# Fitting a nanobody to a bacterial immunity protein

A surface that mixes rings, charged side chains and backbone polar groups poses a chemical problem: a binder must cover the nonpolar parts while compensating the polar ones for the water they lose. Here that surface belonged to a bacterial Immunity protein 45 domain-containing protein, and the binder was a 125-residue nanobody. All structures and effects described were computed predictions, not measurements.

Target sequence: MTWVKIKDYRRATLNAGTVFRFPAQVPFESIVDWMLMEDSISDSGFSLFCVSGYHSGQVELRLPAEAKTETNRSIMTRWVCENWQQWIYTHAKVSDVWIREGYSAPEVLPDKNALEN

Starting nanobody: EVQLVESGGGLVQPGGSLRLSCAASGFTSSDYIMAWFRQAPGKEREGVSGIDTGRGYTYYADSVKGRFTISSDNAKNTVYLQMNSLRPEDTAVYYCARYRRGRTGPVPDGGFDYWGKGTLVTVSS

In silico complex, binder last:
Amino acid sequence: MTWVKIKDYRRATLNAGTVFRFPAQVPFESIVDWMLMEDSISDSGFSLFCVSGYHSGQVELRLPAEAKTETNRSIMTRWVCENWQQWIYTHAKVSDVWIREGYSAPEVLPDKNALEN
Amino acid sequence: EVQLVESGGGLVQPGGSLRLSCAASGFTSSDYIMAWFRQAPGKEREGVSGIDTGRGYTYYADSVKGRFTISSDNAKNTVYLQMNSLRPEDTAVYYCARYRRGRTGPVPDGGFDYWGKGTLVTVSS
């Protein structure tokens, strides 16, 4: 659950559920989160899907076959780093991209009294 | 045959108002995120405002918040930019653009695949 710069990420592969956080421009908010998602339509079997703000729920792009590993169940970290600005989002330097391996629900359901306080 | 045609530009005094229109054809604009960009002489093109009418969302650059309002008329397939309290630094060519959802190739401008030819707004003191 720790954010790390993608350039410092030590694993060679990225799995579904990985979240990319990066700076963006209009029409996006100034910081956006896109999640790596499995899908059956993309040539790689993966897409990026917005999970933050007003764009939540939108598929932003479908990754090409060149991005996938030999196993077809993950995306190459190196491909993302090498192709970020050209392929994924031009207006964010790859040096400004943070990743997290997934989202974890909190250990308890929301407490109505805590939210109201 | 997707087309975006901007109109409504012109010369206006500081503090004045203009309303820009973006008439879309060849697609249903409410199925997409539509945006306004501007480019002043010698500067890079910058995002101004965006709208996702299908989801009810609007977006504004900090420099225009409170002064500009984006809206749409889905029956006319048209997006508007109401510009109030205009300043000399708002002088630019204003472009309408369409955001491509779920693209399968590289798109350098963050996913905008169709652009209008622009309309000139001049704010002179």
């Amino acid at each position: 659950m720790t954010w790390v710069k993608i350039k410092d990420y030590r694993r060679a592969t990225l799995n579904a559920g990985t979240v990319f956080r990066f700076p963006a421009q209009v029409p996006f908010e100034s910081i956006v989160d896109w999640m790596l998602m499995e899908d059956s339509i993309s040539d790689s079997g993966f897409s990026l899907f917005c999970v933050s703000g007003y764009h939540s729920g939108q598929v932003e792009l479908r990754l090409p076959a060149e991005a996938k590993t030999e196993t077809n169940r993950s995306i190459m970290t190196r491909w993302v780093c090498e192709n970020w600005q050209q392929w994924i989002y031009t207006h964010a330097k790859v040096s400004d991209v943070w990743i997290r391996e997934g989202y974890s629900a909190p250990e308890v359901l929301p407490d109505k009294n805590a939210l109201e306080n | 045959e997707v087309q975006l045609v901007e109109s409504g530009g012109g010369l206006v005094q500081p503090g004045g108002s203009l309303r820009l229109s973006c008439a879309a054809s060849g697609f249903t604009s409410s199925d997409y995120i539509m945006a306004w960009f501007r480019q002043a002489p010698g500067k890079e093109r910058e995002g101004v405002s965006g709208i996702d009418t299908g989801r009810g969302y609007t977006y504004y650059a900090d420099s225009v918040k409170g002064r500009f309002t984006i809206s749409s008329d889905n029956a006319k397939n048209t997006v508007y930019l109401q510009m109030n309290s205009l300043r000399p630094e708002d002088t630019a060519v204003y472009y309408c653009a369409r955001y491509r959802r779920g693209r399968t190739g590289p798109v350098p401008d963050g996913g905008f695949d169709y652009w209008g030819k622009g309309t000139l707004v001049t704010v002179s003191s």

Residues are numbered sequentially along each chain, without an antibody numbering scheme. Every substitution was made in the nanobody, and each round was compared with the baseline, the best design up to that point.

## Round 1: D52N and Y57S

These CDR2 substitutions were together predicted to be beneficial, and the pair entered the baseline. D52 had lacked a steady contact, whereas N52 packed against target Y54 and hydrogen-bonded to its backbone. The smaller S57 still touched that tyrosine. Elsewhere, packing spread to target V26, P27 and Q58, while backbone hydrogen bonds to target E60 and T90 disappeared. An amide can donate to a backbone carbonyl where a carboxylate cannot, which may have helped, but neither substitution was tested alone.

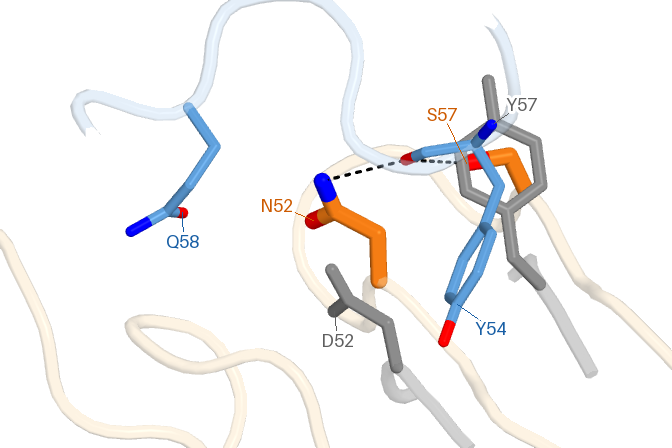
D52N and Y57S near target Y54 and Q58, with old side chains gray, new ones orange and target residues blue. Dashes in these pictures mark polar contacts in a single prediction; the text goes by what most predictions agree on, which may be fewer bonds.

## Round 2: V107T

The predicted effect of V107T in CDR3 was neutral, so valine stayed. Threonine kept the backbone hydrogen bond to target T90 but lost the one to Q86, and binder I33 slipped off target Q58. The similar branched shapes of valine and threonine may explain the tolerance.

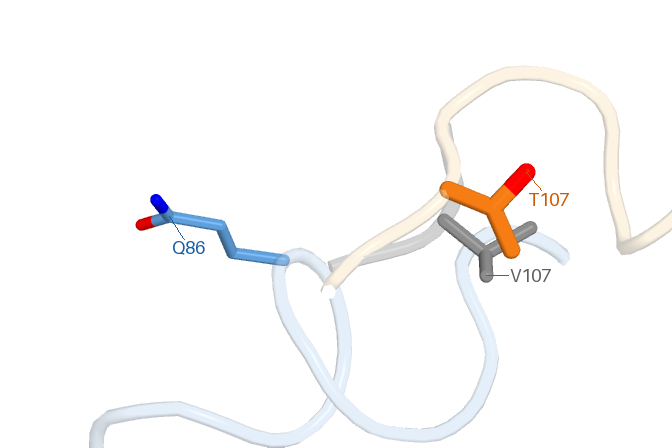
V107T beside target Q86.

## Round 3: R55G and R100M

This pair was predicted to be neutral and was not adopted. In CDR2, R55 had packed against target S56 and hydrogen-bonded to its backbone; glycine made no lasting contact. In CDR3, R100 had grazed target Q58, and methionine grazed E60 instead. Neither arginine appeared essential, although opposing effects could have cancelled.

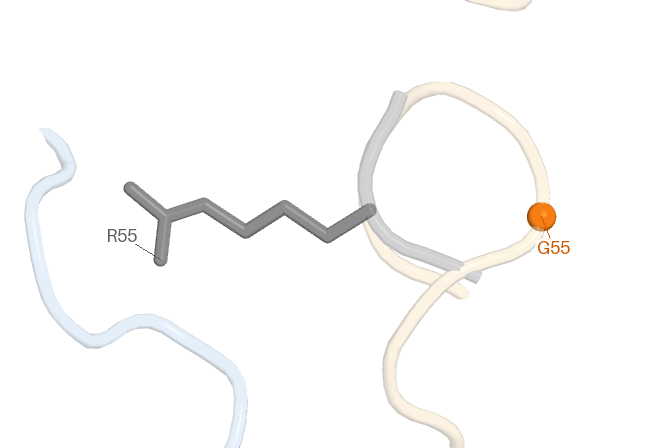
R55G, with the old binder laid onto the new pose and no target residue close enough to draw.

## Round 4: Y59H and F112Y

Y59H and F112Y were predicted to be strongly beneficial in combination, and both joined the baseline. In CDR2, Y59 had lain across target V26 through E29 and Y54. Histidine gave up V26 and P27 but added a hydrogen bond to the backbone of target F28, so a compact, polar ring may have suited this loop better. In CDR3, Y112 rested against target P27 as phenylalanine had, with no new contact to explain any contribution.

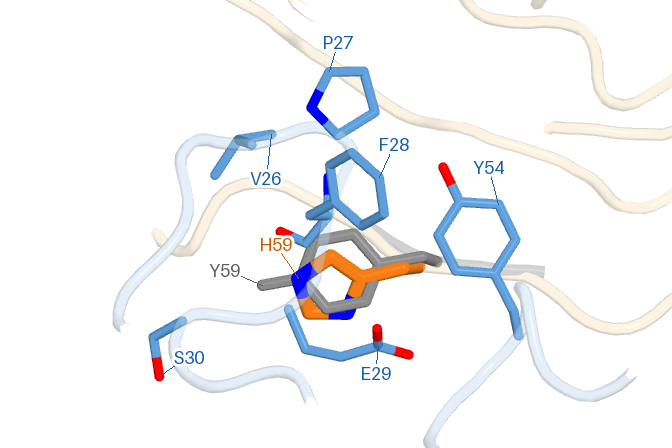
Y59H among target V26, P27, F28, E29 and Y54.

## Round 5: R55Q and P106Y

The prediction for R55Q with P106Y was strongly deleterious, and both were discarded. In the baseline, R55 hydrogen-bonded to the backbone of target Y54 and S56, while CDR3 residue P106 packed against target Q86 and W87. The variant could not be placed reliably on the target, so its contacts were unknown. Exchanging a rigid proline for bulky tyrosine might have disturbed the loop, but either substitution could have been responsible.

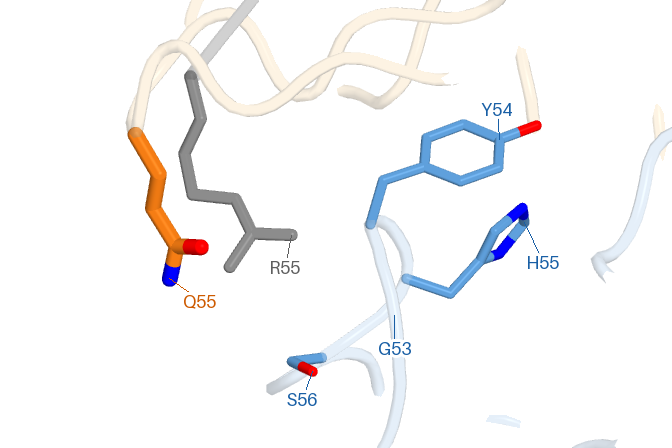
R55Q near target G53, Y54, H55 and S56.

## Round 6: I33Y and Y99L

Together, I33Y and Y99L were predicted to be deleterious, leaving the baseline unchanged. Tyrosine at CDR1 position 33 kept isoleucine's contacts with target H55 and Q58 but lost Y54. In CDR3, Y99 had packed against target F28, H55 and E60 and hydrogen-bonded to E60; leucine merely brushed H55. Losing both ring and hydroxyl was a plausible cost, though inseparable from the change at 33.

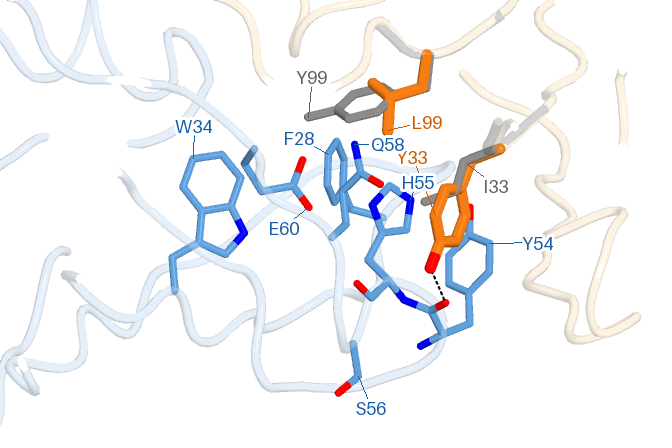
I33Y and Y99L near target F28, Y54, H55, Q58 and E60.

## Round 7: T58I and Y112F

A strongly deleterious effect was predicted for this pair, which was dropped. CDR2 residue T58 had only skimmed target Y54, and isoleucine made no steady contact. F112 touched target F28 as well as P27, yet binder I33, A35 and P106 lost their packing against target Q58, P27 and Q86, respectively. Each substitution removed a hydroxyl, so one or both groups may have supported the interface indirectly.

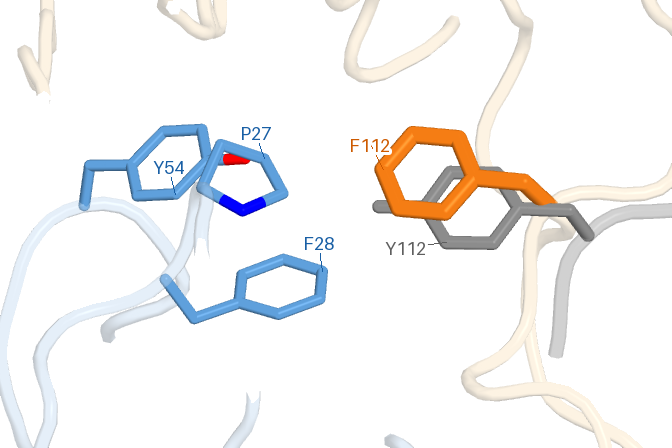
Y112F near target P27, F28 and Y54.

## Round 8: R55E

On its own, R55E was predicted to be strongly deleterious, and arginine was retained. Glutamate lost the hydrogen bonds to the backbone of target Y54 and S56 and hardly reached Y54, although binder H59 gained contact with target V26. Because glycine had been tolerated in round 3, lost bonds seemed an incomplete explanation. More likely, a negative charge was unwelcome near backbone carbonyl oxygens.

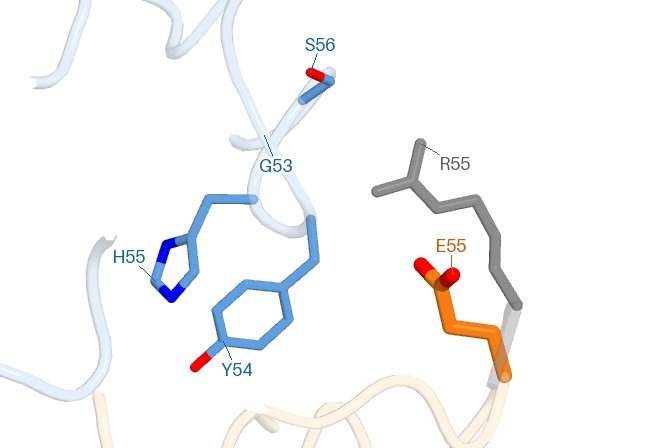
R55E near target G53, Y54, H55 and S56.

## Round 9: Y99L and G105T

These CDR3 substitutions were predicted to be deleterious and were not kept. Leucine again lacked tyrosine's hydrogen bond to target E60 and only grazed the surrounding residues. G105 had lightly touched target L61 and W87, and threonine brushed W87 alone. The recurrence of Y99L in an unfavorable pair suggested that tyrosine mattered, without isolating its effect.

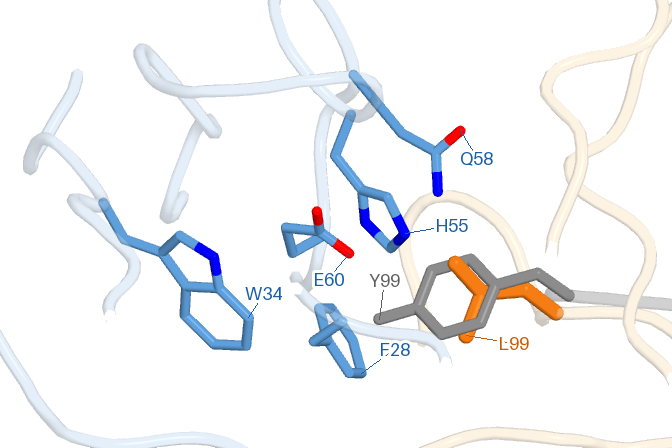
Y99L among target F28, W34, H55, Q58 and E60.

## Round 10: G105V and P106L

Changing these CDR3 neighbors was predicted to be deleterious, so the baseline stood. V105 only skimmed target W87, while L106 kept proline's contact with target Q86 but lost W87. Glycine permits unusual backbone angles and proline restricts them, so the original pair may have shaped a turn that larger hydrophobic residues could not reproduce.

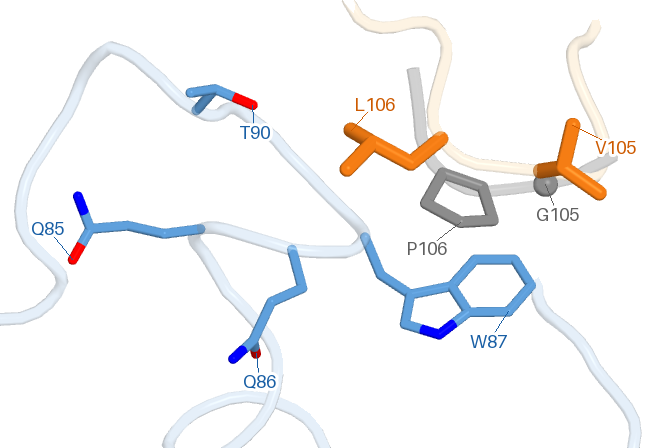
G105V and P106L near target Q85, Q86, W87 and T90.

## Round 11: G102Q and T104A

G102Q with T104A, both in CDR3, was predicted to be strongly deleterious and was set aside. The G102 backbone had hydrogen-bonded to target V59 and R62; glutamine only packed against V59. Alanine reduced threonine's packing against target R62 to glancing contacts with R62 and W87, and binder S57 lost target Y54. A side chain at 102 may have obstructed the close approach of the backbones, though T104A could also have contributed.

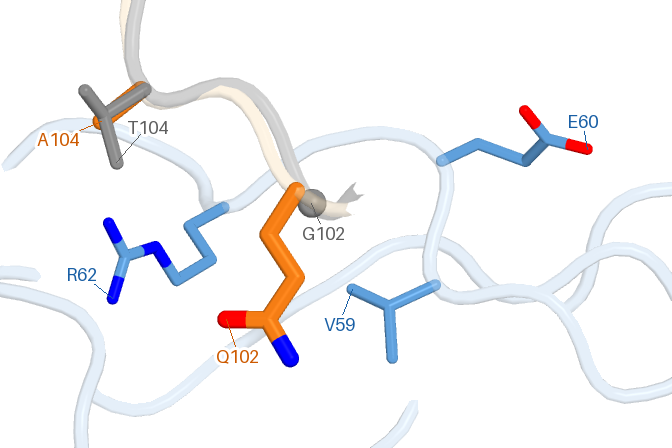
G102Q and T104A near target V59, E60 and R62.

## Round 12: T104L

The single substitution T104L was predicted to be deleterious, and threonine remained. Both side chains packed against target R62, so the contacts did not explain the difference. Considered alongside alanine, the result hinted that threonine's size or polarity suited this charged neighbor.

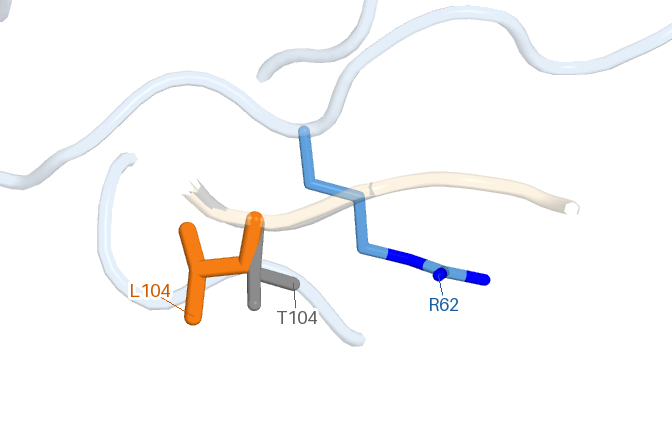
T104L beside target R62.

## Round 13: H59Y

Reverting H59 to tyrosine was predicted to be deleterious, so histidine was kept. Tyrosine packed against target V26, E29 and Y54 but lost both the packing and the backbone hydrogen bond with F28. This isolated a benefit of histidine that round 4 could not, probably arising from its fit to F28.

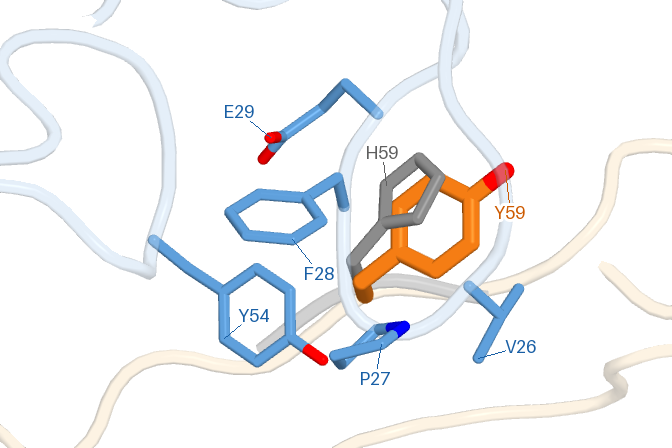
H59Y among target V26, P27, F28, E29 and Y54.

## Round 14: Y112Q

For Y112Q the predicted effect was deleterious, and tyrosine stayed. Glutamine scarcely reached target P27. Binder A35 and F37 also lost that proline, and S57 lost target Y54, despite new contacts from binder Y99 to P27 and from R55 to target S56. Aromatic faces pack well against proline rings, which may explain why a flexible amide served less well.

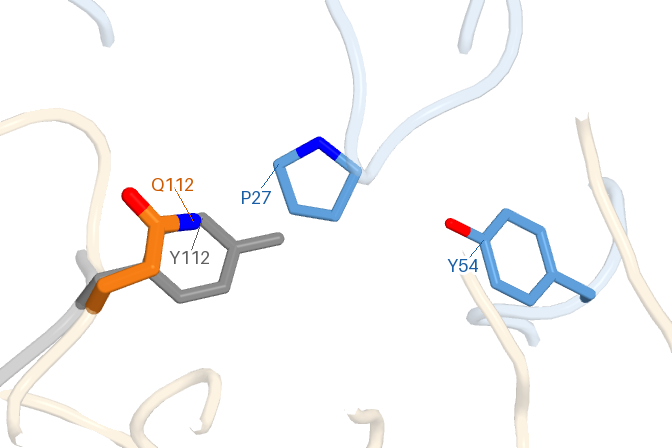
Y112Q near target P27 and Y54.

## Round 15: R100P

R100P was predicted to be beneficial and was carried forward. Like arginine, proline only grazed target Q58, but binder V107 gained packing against target Q86 and W87. Since methionine here had been part of a neutral pair, the gain plausibly came from proline constraining CDR3 more than from removing a charge.

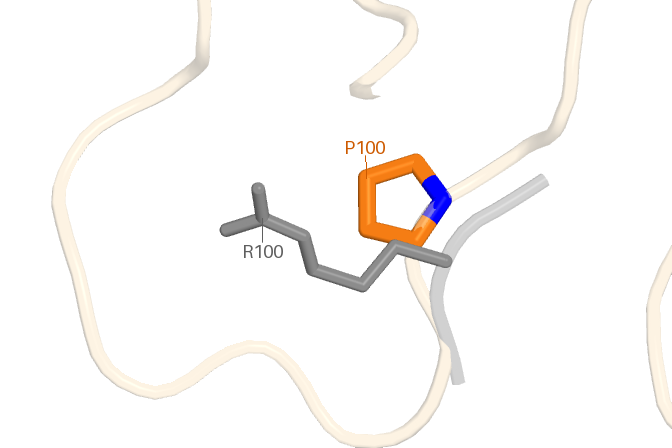
R100P, with no target residue close enough to draw.

## What the target wants from a binder

The best design overall carried D52N, Y57S, Y59H, R100P and F112Y. It was predicted to be a large improvement on the start, with a confidently modelled interface.

Final nanobody: EVQLVESGGGLVQPGGSLRLSCAASGFTSSDYIMAWFRQAPGKEREGVSGINTGRGSTHYADSVKGRFTISSDNAKNTVYLQMNSLRPEDTAVYYCARYPRGRTGPVPDGGYDYWGKGTLVTVSS

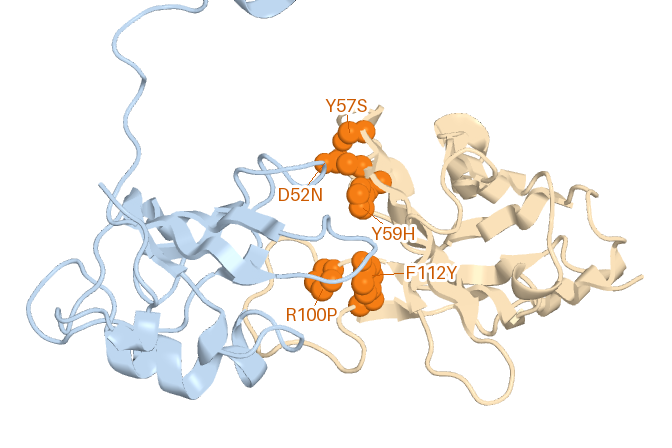
The final complex, with the target pale blue, the binder pale orange and side chains differing from the start as orange spheres.

Around target V26 to E29, the predictions favored histidine at binder position 59, bonded to the F28 backbone, and tyrosine at 112, covering P27 alongside binder A35 and F37. Around target Y54 to S56, they favored hydrogen bonds to the backbone from binder N52, R55 and S57, with I33 supplying nonpolar packing.

In CDR3, the favored arrangement had Y99 bonded to target E60, threonine at 104 against target R62, and P106 and V107 against target Q86 and W87. Binder R103, never varied, hydrogen-bonded to the backbone of target R62, W87 and I88. Proline at 100 appeared to support this loop indirectly.

The predictions argued most directly against glutamate at binder position 55, tyrosine at 59, leucine at 104 and glutamine at 112. Paired substitutions also cautioned, less conclusively, against leucine at 99 and against enlarging G102, G105 or P106.